Scientist: The target is an immunoglobulin superfamily DCC subclass member from Perkinsus chesapeaki, possibly just one domain.

Target sequence: MRVIIVTAALTAALAGQCSPSDEAFWKKYGVHFSNFMAGCVMTNLGQKASIEQCMKNDKHWALSAGCTDCFATFGACTFPKCFTTCSTYGVGDKRCWDCNINTPCPQALYDCTGYGLSQLPPNQTGTEDHLPDMRLML

Starting minibinder, 81 residues: PNLAVKGILAFLEFLGIKPSTDKNADKAIKELEESPDSKKDSEKLEKEFFKEMLDFKQNGGTFEFKLKSSKGNEVTFRKTN

What is the site like?

Colleague: It is mostly helical, with the target's hydrophobic Met42, Leu45, Phe79 and Phe83 alongside polar Asn44, Thr84, Ser87 and Thr88. Binder helices 1 and 3 face it. All structures and binding effects here are computed, presumably sensible guesses rather than measurements.

Scientist: For the first round, what's the binding outcome of F11D and L15A?

Colleague: A large predicted reduction. In helix 1, Phe11 rests against the target's Met42, Leu45 and Phe83, while Leu15 grazes target Leu138. The variant has no reliable placement, plausibly because burying aspartate's charge among hydrophobic groups is costly.

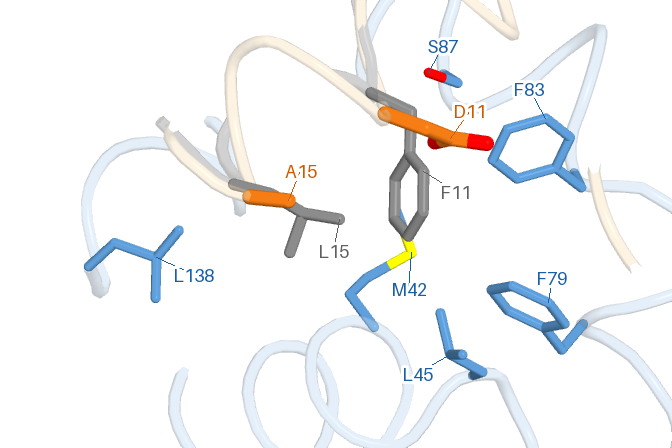
F11D and L15A overlaid on the baseline pose near target Met42, Leu45, Phe83 and Leu138, with old side chains gray, new ones orange and target residues blue. The close-ups each come from a single predicted structure, whose polar contacts are dashed; the discussion ignores those that don't recur across predictions.

Scientist: Quick sanity check on F11W, F49M and F50Y: gain, loss, or wash?

Colleague: A heavy predicted loss. In helix 3, Phe50 contacts target Phe79 and Phe83, and Phe49 brushes the latter. The new contacts are uncertain, but tryptophan's bulk or tyrosine's hydroxyl may suit this nonpolar patch poorly.

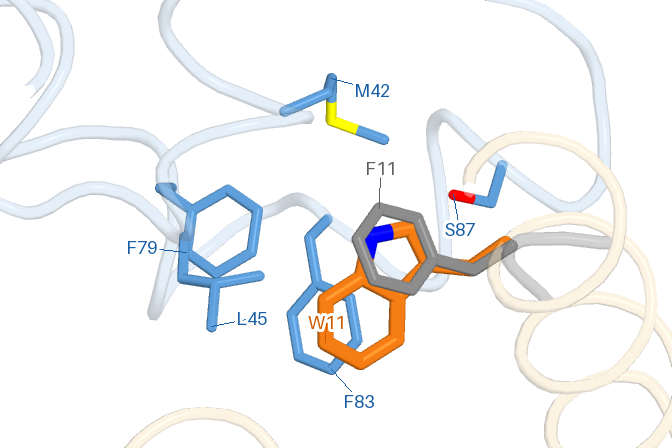
F11W beside target Met42, Leu45 and Phe83.

Scientist: Does the A10R, F11L, F49Y variant outperform the baseline?

Colleague: No, it is predicted to underperform badly, with no dependable pose. Ala10 in helix 1 only skims target Ser87. Leucine keeps position 11 hydrophobic but lacks the broad ring, though either accompanying substitution could also be responsible.

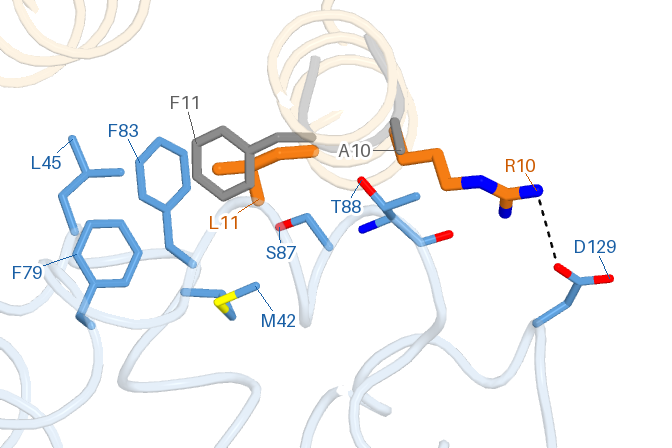
F11L and A10R near target Met42, Phe83 and Ser87.

Scientist: After G7L, A10L and F11W, does it bind more or less avidly?

Colleague: Much less avidly, the prediction suggests. Gly7 in helix 1 makes backbone hydrogen bonds to target Ser87 and Thr88. The variant's position is unresolved; leucine may obstruct that close approach.

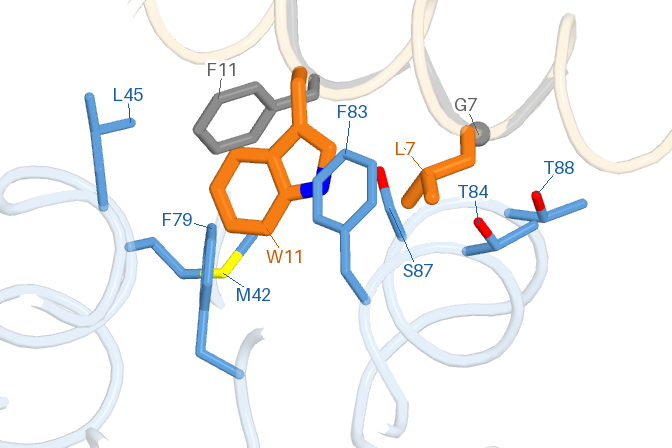
F11W and G7L overlaid on the baseline pose near target Phe83, Ser87 and Thr88.

Scientist: What's the outcome of G7A and F50L?

Colleague: A predicted improvement, so both enter the baseline. Ala7 keeps the backbone bond to target Ser87 and adds packing against Thr84. Leu50 still meets target Phe79 and Phe83, and the binder's Glu46 and Phe49 now settle against Phe83, although its residues 3 and 7 lose their backbone bonds to Thr88. The fit may be snugger, but neither substitution can take sole credit.

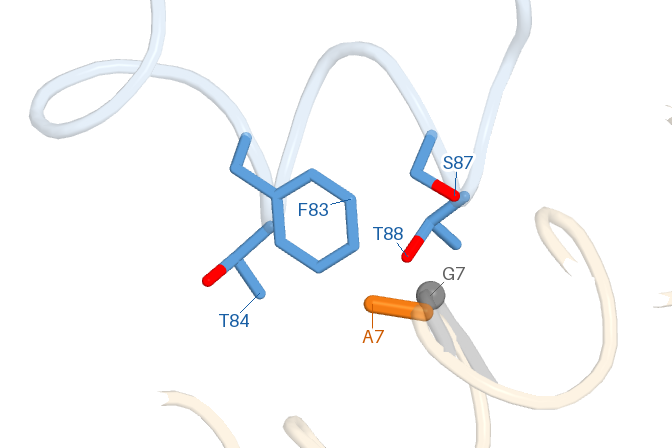
G7A beside target Thr84, Ser87 and Thr88.

Scientist: F11M, F14A and Q58K: gain, loss, or wash?

Colleague: A large predicted loss, leaving no trustworthy arrangement. Phe14 in helix 1 lies against target Thr43, while Gln58 in helix 3 has no stable contact. Removing both rings probably strips away useful packing.

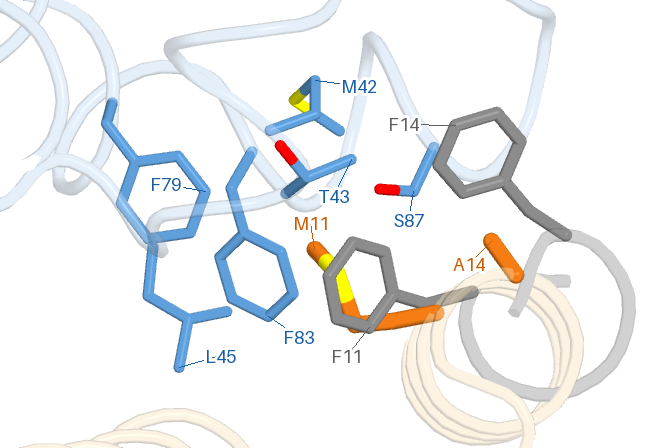
F11M and F14A near target Met42, Thr43 and Phe83.

Scientist: Do L3V, A7L and F14M together beat the baseline?

Colleague: No, predicted binding is far poorer. In helix 1, Leu3 only grazes target Thr84 and Thr88, whereas Ala7 sits against Thr84. No clear pose emerges, and crowding at position 7 is again a suspect.

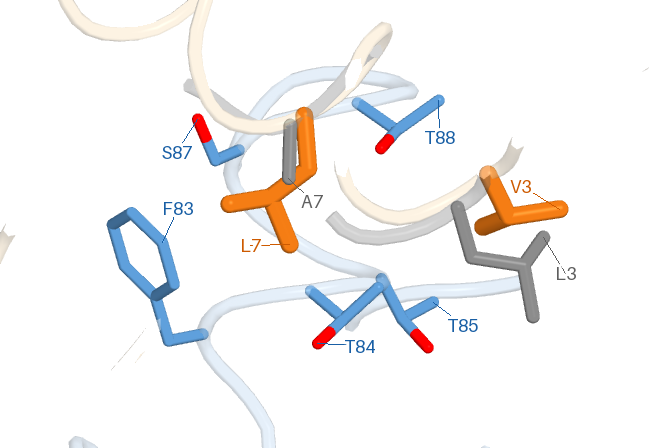
A7L and L3V overlaid on the baseline pose near target Thr84 and Thr88.

Scientist: With A10L, F11N and E46K, is binding more or less avid?

Colleague: Far less, as modelled, and the placement is uncertain. Glu46 in helix 3 hydrogen-bonds to target Thr84, but lysine's side chain cannot accept such a bond. Asparagine also seems a poor match for the hydrophobic surface under Phe11.

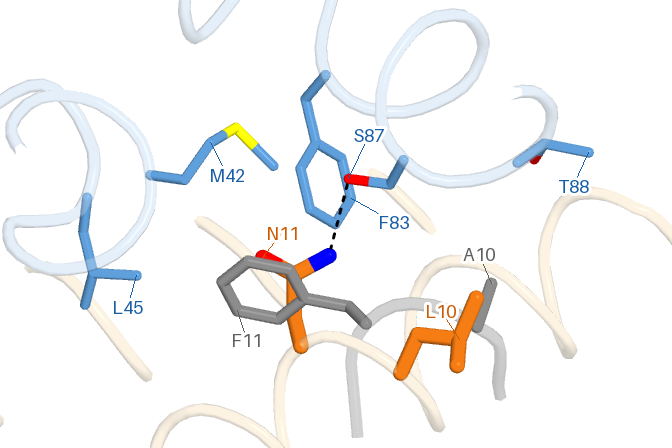
F11N and A10L near target Met42, Phe83 and Ser87.

Scientist: What's the outcome of K6L, K39E and K57Y?

Colleague: A computed improvement, and all are carried forward. In helix 1, Leu6 nestles against target Thr88, which lysine hardly reaches. In helix 3, Tyr57 retains the hydrogen bond to target Asn44, adds one to Ser50 and contacts Leu45; position 39 has no steady partner either way. Binder Leu3 regains its backbone bond, while Phe11 and Phe14 pick up target Phe79 and Met42, respectively. Broader packing may explain the joint gain.

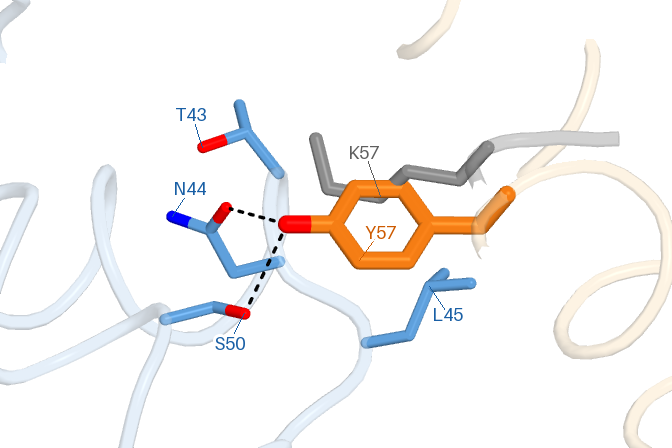
K57Y beside target Asn44, Leu45 and Ser50.

Scientist: Quick check on A10Q and F11R: gain, loss, or wash?

Colleague: A steep predicted loss, without a credible pose. Binder Phe11 now spans target Met42, Leu45, Phe79 and Phe83, where a positive charge seems as unwelcome as a negative one.

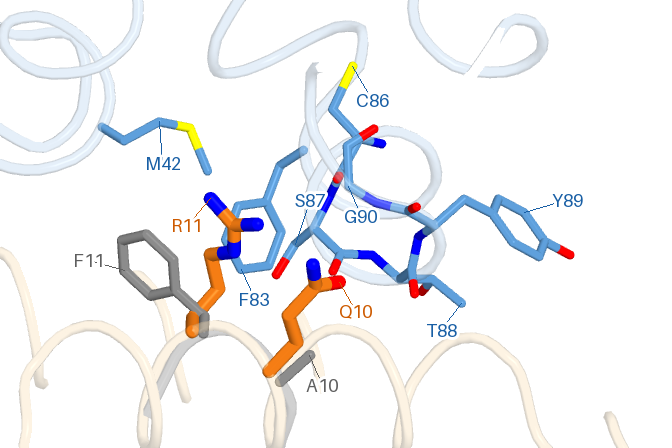
F11R and A10Q overlaid on the baseline pose near target Met42, Phe83 and Ser87.

Scientist: Does E46R with F49M outperform the baseline?

Colleague: No, it is expected to fall far short. Both original residues lean on target Phe83. The new contacts are unclear, but that packing and the hydrogen bond to target Thr84 may both suffer.

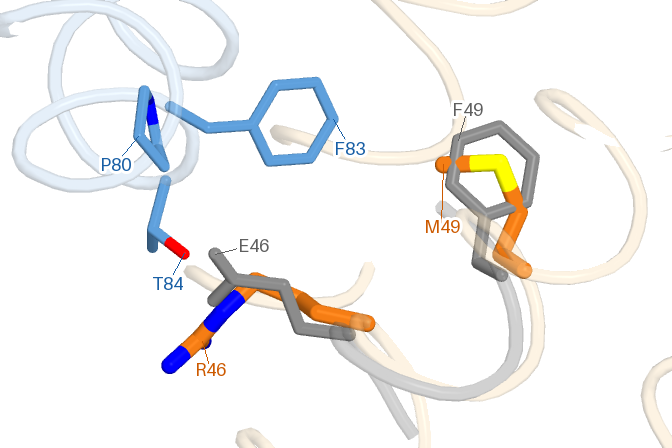
E46R and F49M overlaid on the baseline pose near target Phe83 and Thr84.

Scientist: After A7H, F49Y and M53F, does it bind more or less avidly?

Colleague: Much less avidly in the prediction, with no settled placement. Ala7 adjoins target Thr84, and Met53 in helix 3 contacts target Leu45. Rigid rings may not fit those spaces.

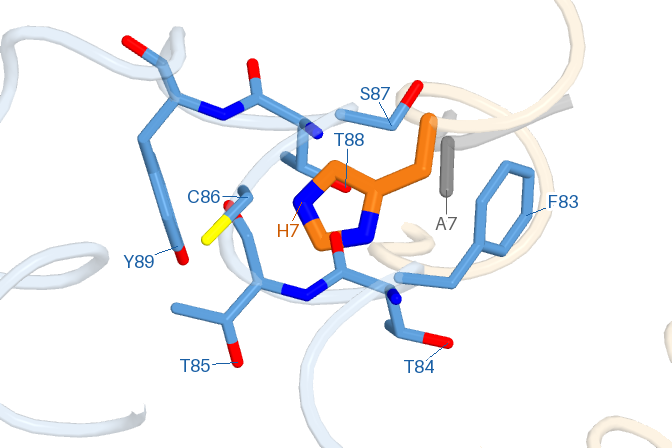
A7H overlaid on the baseline pose near target Thr84, Ser87 and Thr88.

Scientist: What's the binding outcome of L50Q and L54F?

Colleague: A large computed reduction. Binder Leu50 contacts target Phe79 and Phe83, while Leu54, a turn along helix 3, meets target Leu45 and Gln47. The variant cannot be placed with confidence. Polar glutamine may sit poorly against the aromatic pair, and phenylalanine may crowd position 54.

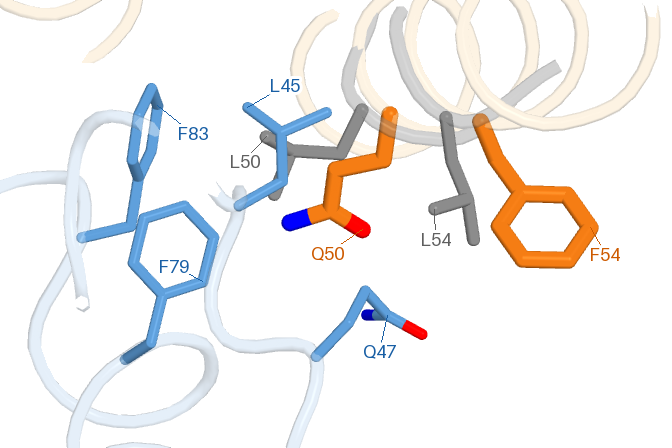
L50Q and L54F overlaid on the baseline pose near target Leu45, Gln47, Phe79 and Phe83.

Scientist: A7F and M53V: gain, loss, or wash?

Colleague: A large loss in predicted binding, and an unreliable pose. Phenylalanine probably overfills position 7, while the shorter, branched valine may miss target Leu45 and is less suited to helices.

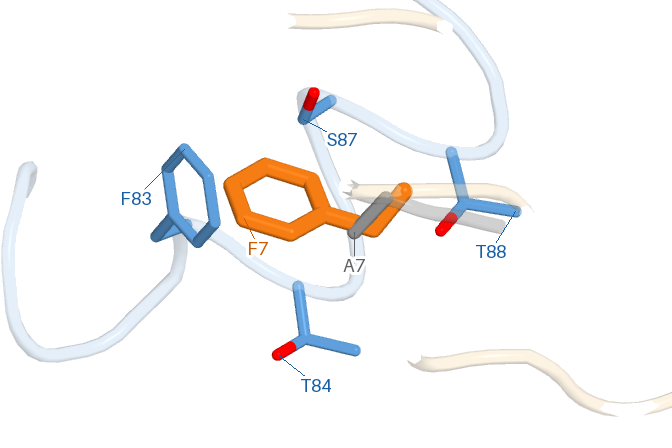
A7F overlaid on the baseline pose near target Thr84, Ser87 and Thr88.

Scientist: Does the L3M, A4Y, A10E variant outperform the baseline?

Colleague: No, it is predicted to do far worse, with no convincing placement. In helix 1, Leu3 makes a backbone hydrogen bond to target Thr88, while Ala4 and Ala10 only brush target Thr84 and Ser87, respectively. Larger side chains might crowd this edge, but such light contacts don't clearly explain the result.

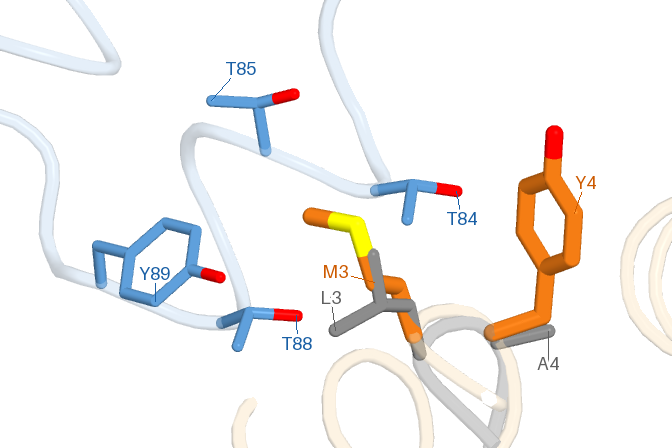
L3M and A4Y overlaid on the baseline pose near target Thr84, Thr88 and Tyr89.

Scientist: After F14Y, Y57K and T76E, does it bind more or less avidly?

Colleague: More avidly, the prediction suggests, so this becomes the baseline. Tyr14 keeps the ring's packing against target Met42, Thr43 and Thr127, and adds a hydrogen bond to Thr127, in a loop. Restored Lys57 holds on to target Asn44 and Leu45 but gives up the bond to Ser50. Binder position 76, in strand 2, has no lasting contact before or after. The new hydrogen bond is a plausible contributor, though this round doesn't isolate it.

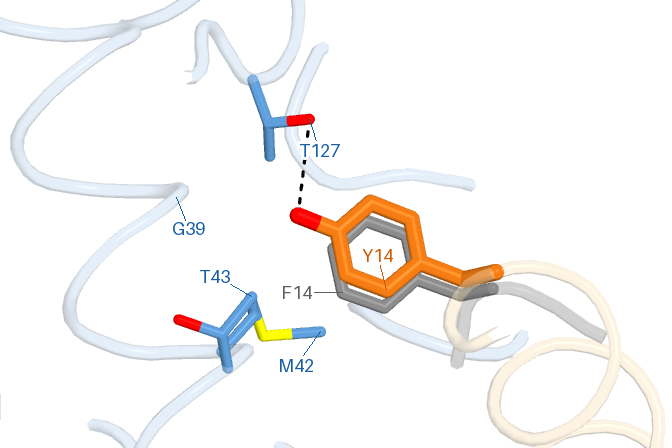
F14Y beside target Met42, Thr43 and Thr127.

Scientist: Which design is best overall?

Colleague: That last one, which is predicted to bind far better than the start and has a confidently modelled interface. It carries K6L, G7A, F14Y, K39E, F50L and T76E.

Final sequence: PNLAVLAILAFLEYLGIKPSTDKNADKAIKELEESPDSEKDSEKLEKEFLKEMLDFKQNGGTFEFKLKSSKGNEVEFRKTN

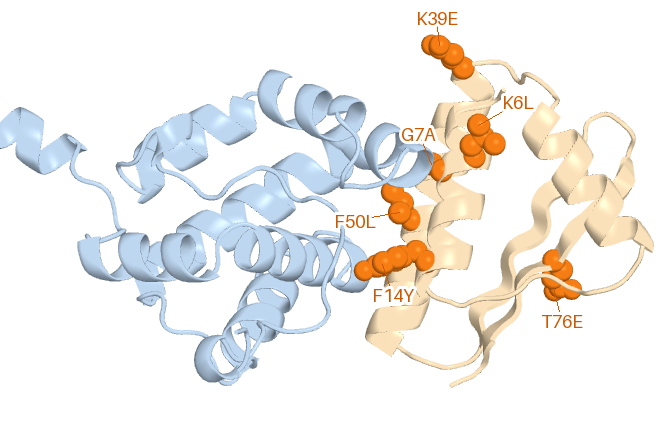
The final complex, with the target pale blue, the binder pale orange and side chains that differ from the start as orange spheres.

Scientist: So what does this target want from a binder?

Colleague: The predictions favor a closely fitted hydrophobic center bordered by hydrogen bonds. On binder helix 1, that means Phe11 against target Met42, Leu45 and Phe83, a small alanine at 7, leucine at 6, and an aromatic ring at 14, where tyrosine can also bond to target Thr127. On helix 3, nonpolar Phe49, Leu50, Met53 and Leu54 cover target Phe79, Phe83 and Leu45, while Glu46 and Lys57 hydrogen-bond to target Thr84 and Asn44. Tyrosine also fits at 57.

They disfavor replacing Phe11, even with another hydrophobic residue, as well as bulk at 7 or 10, positive charge at 46 and polar groups at 49 or 50. Because every round combines substitutions, each of these preferences is an inference, best supported at positions 7 and 11.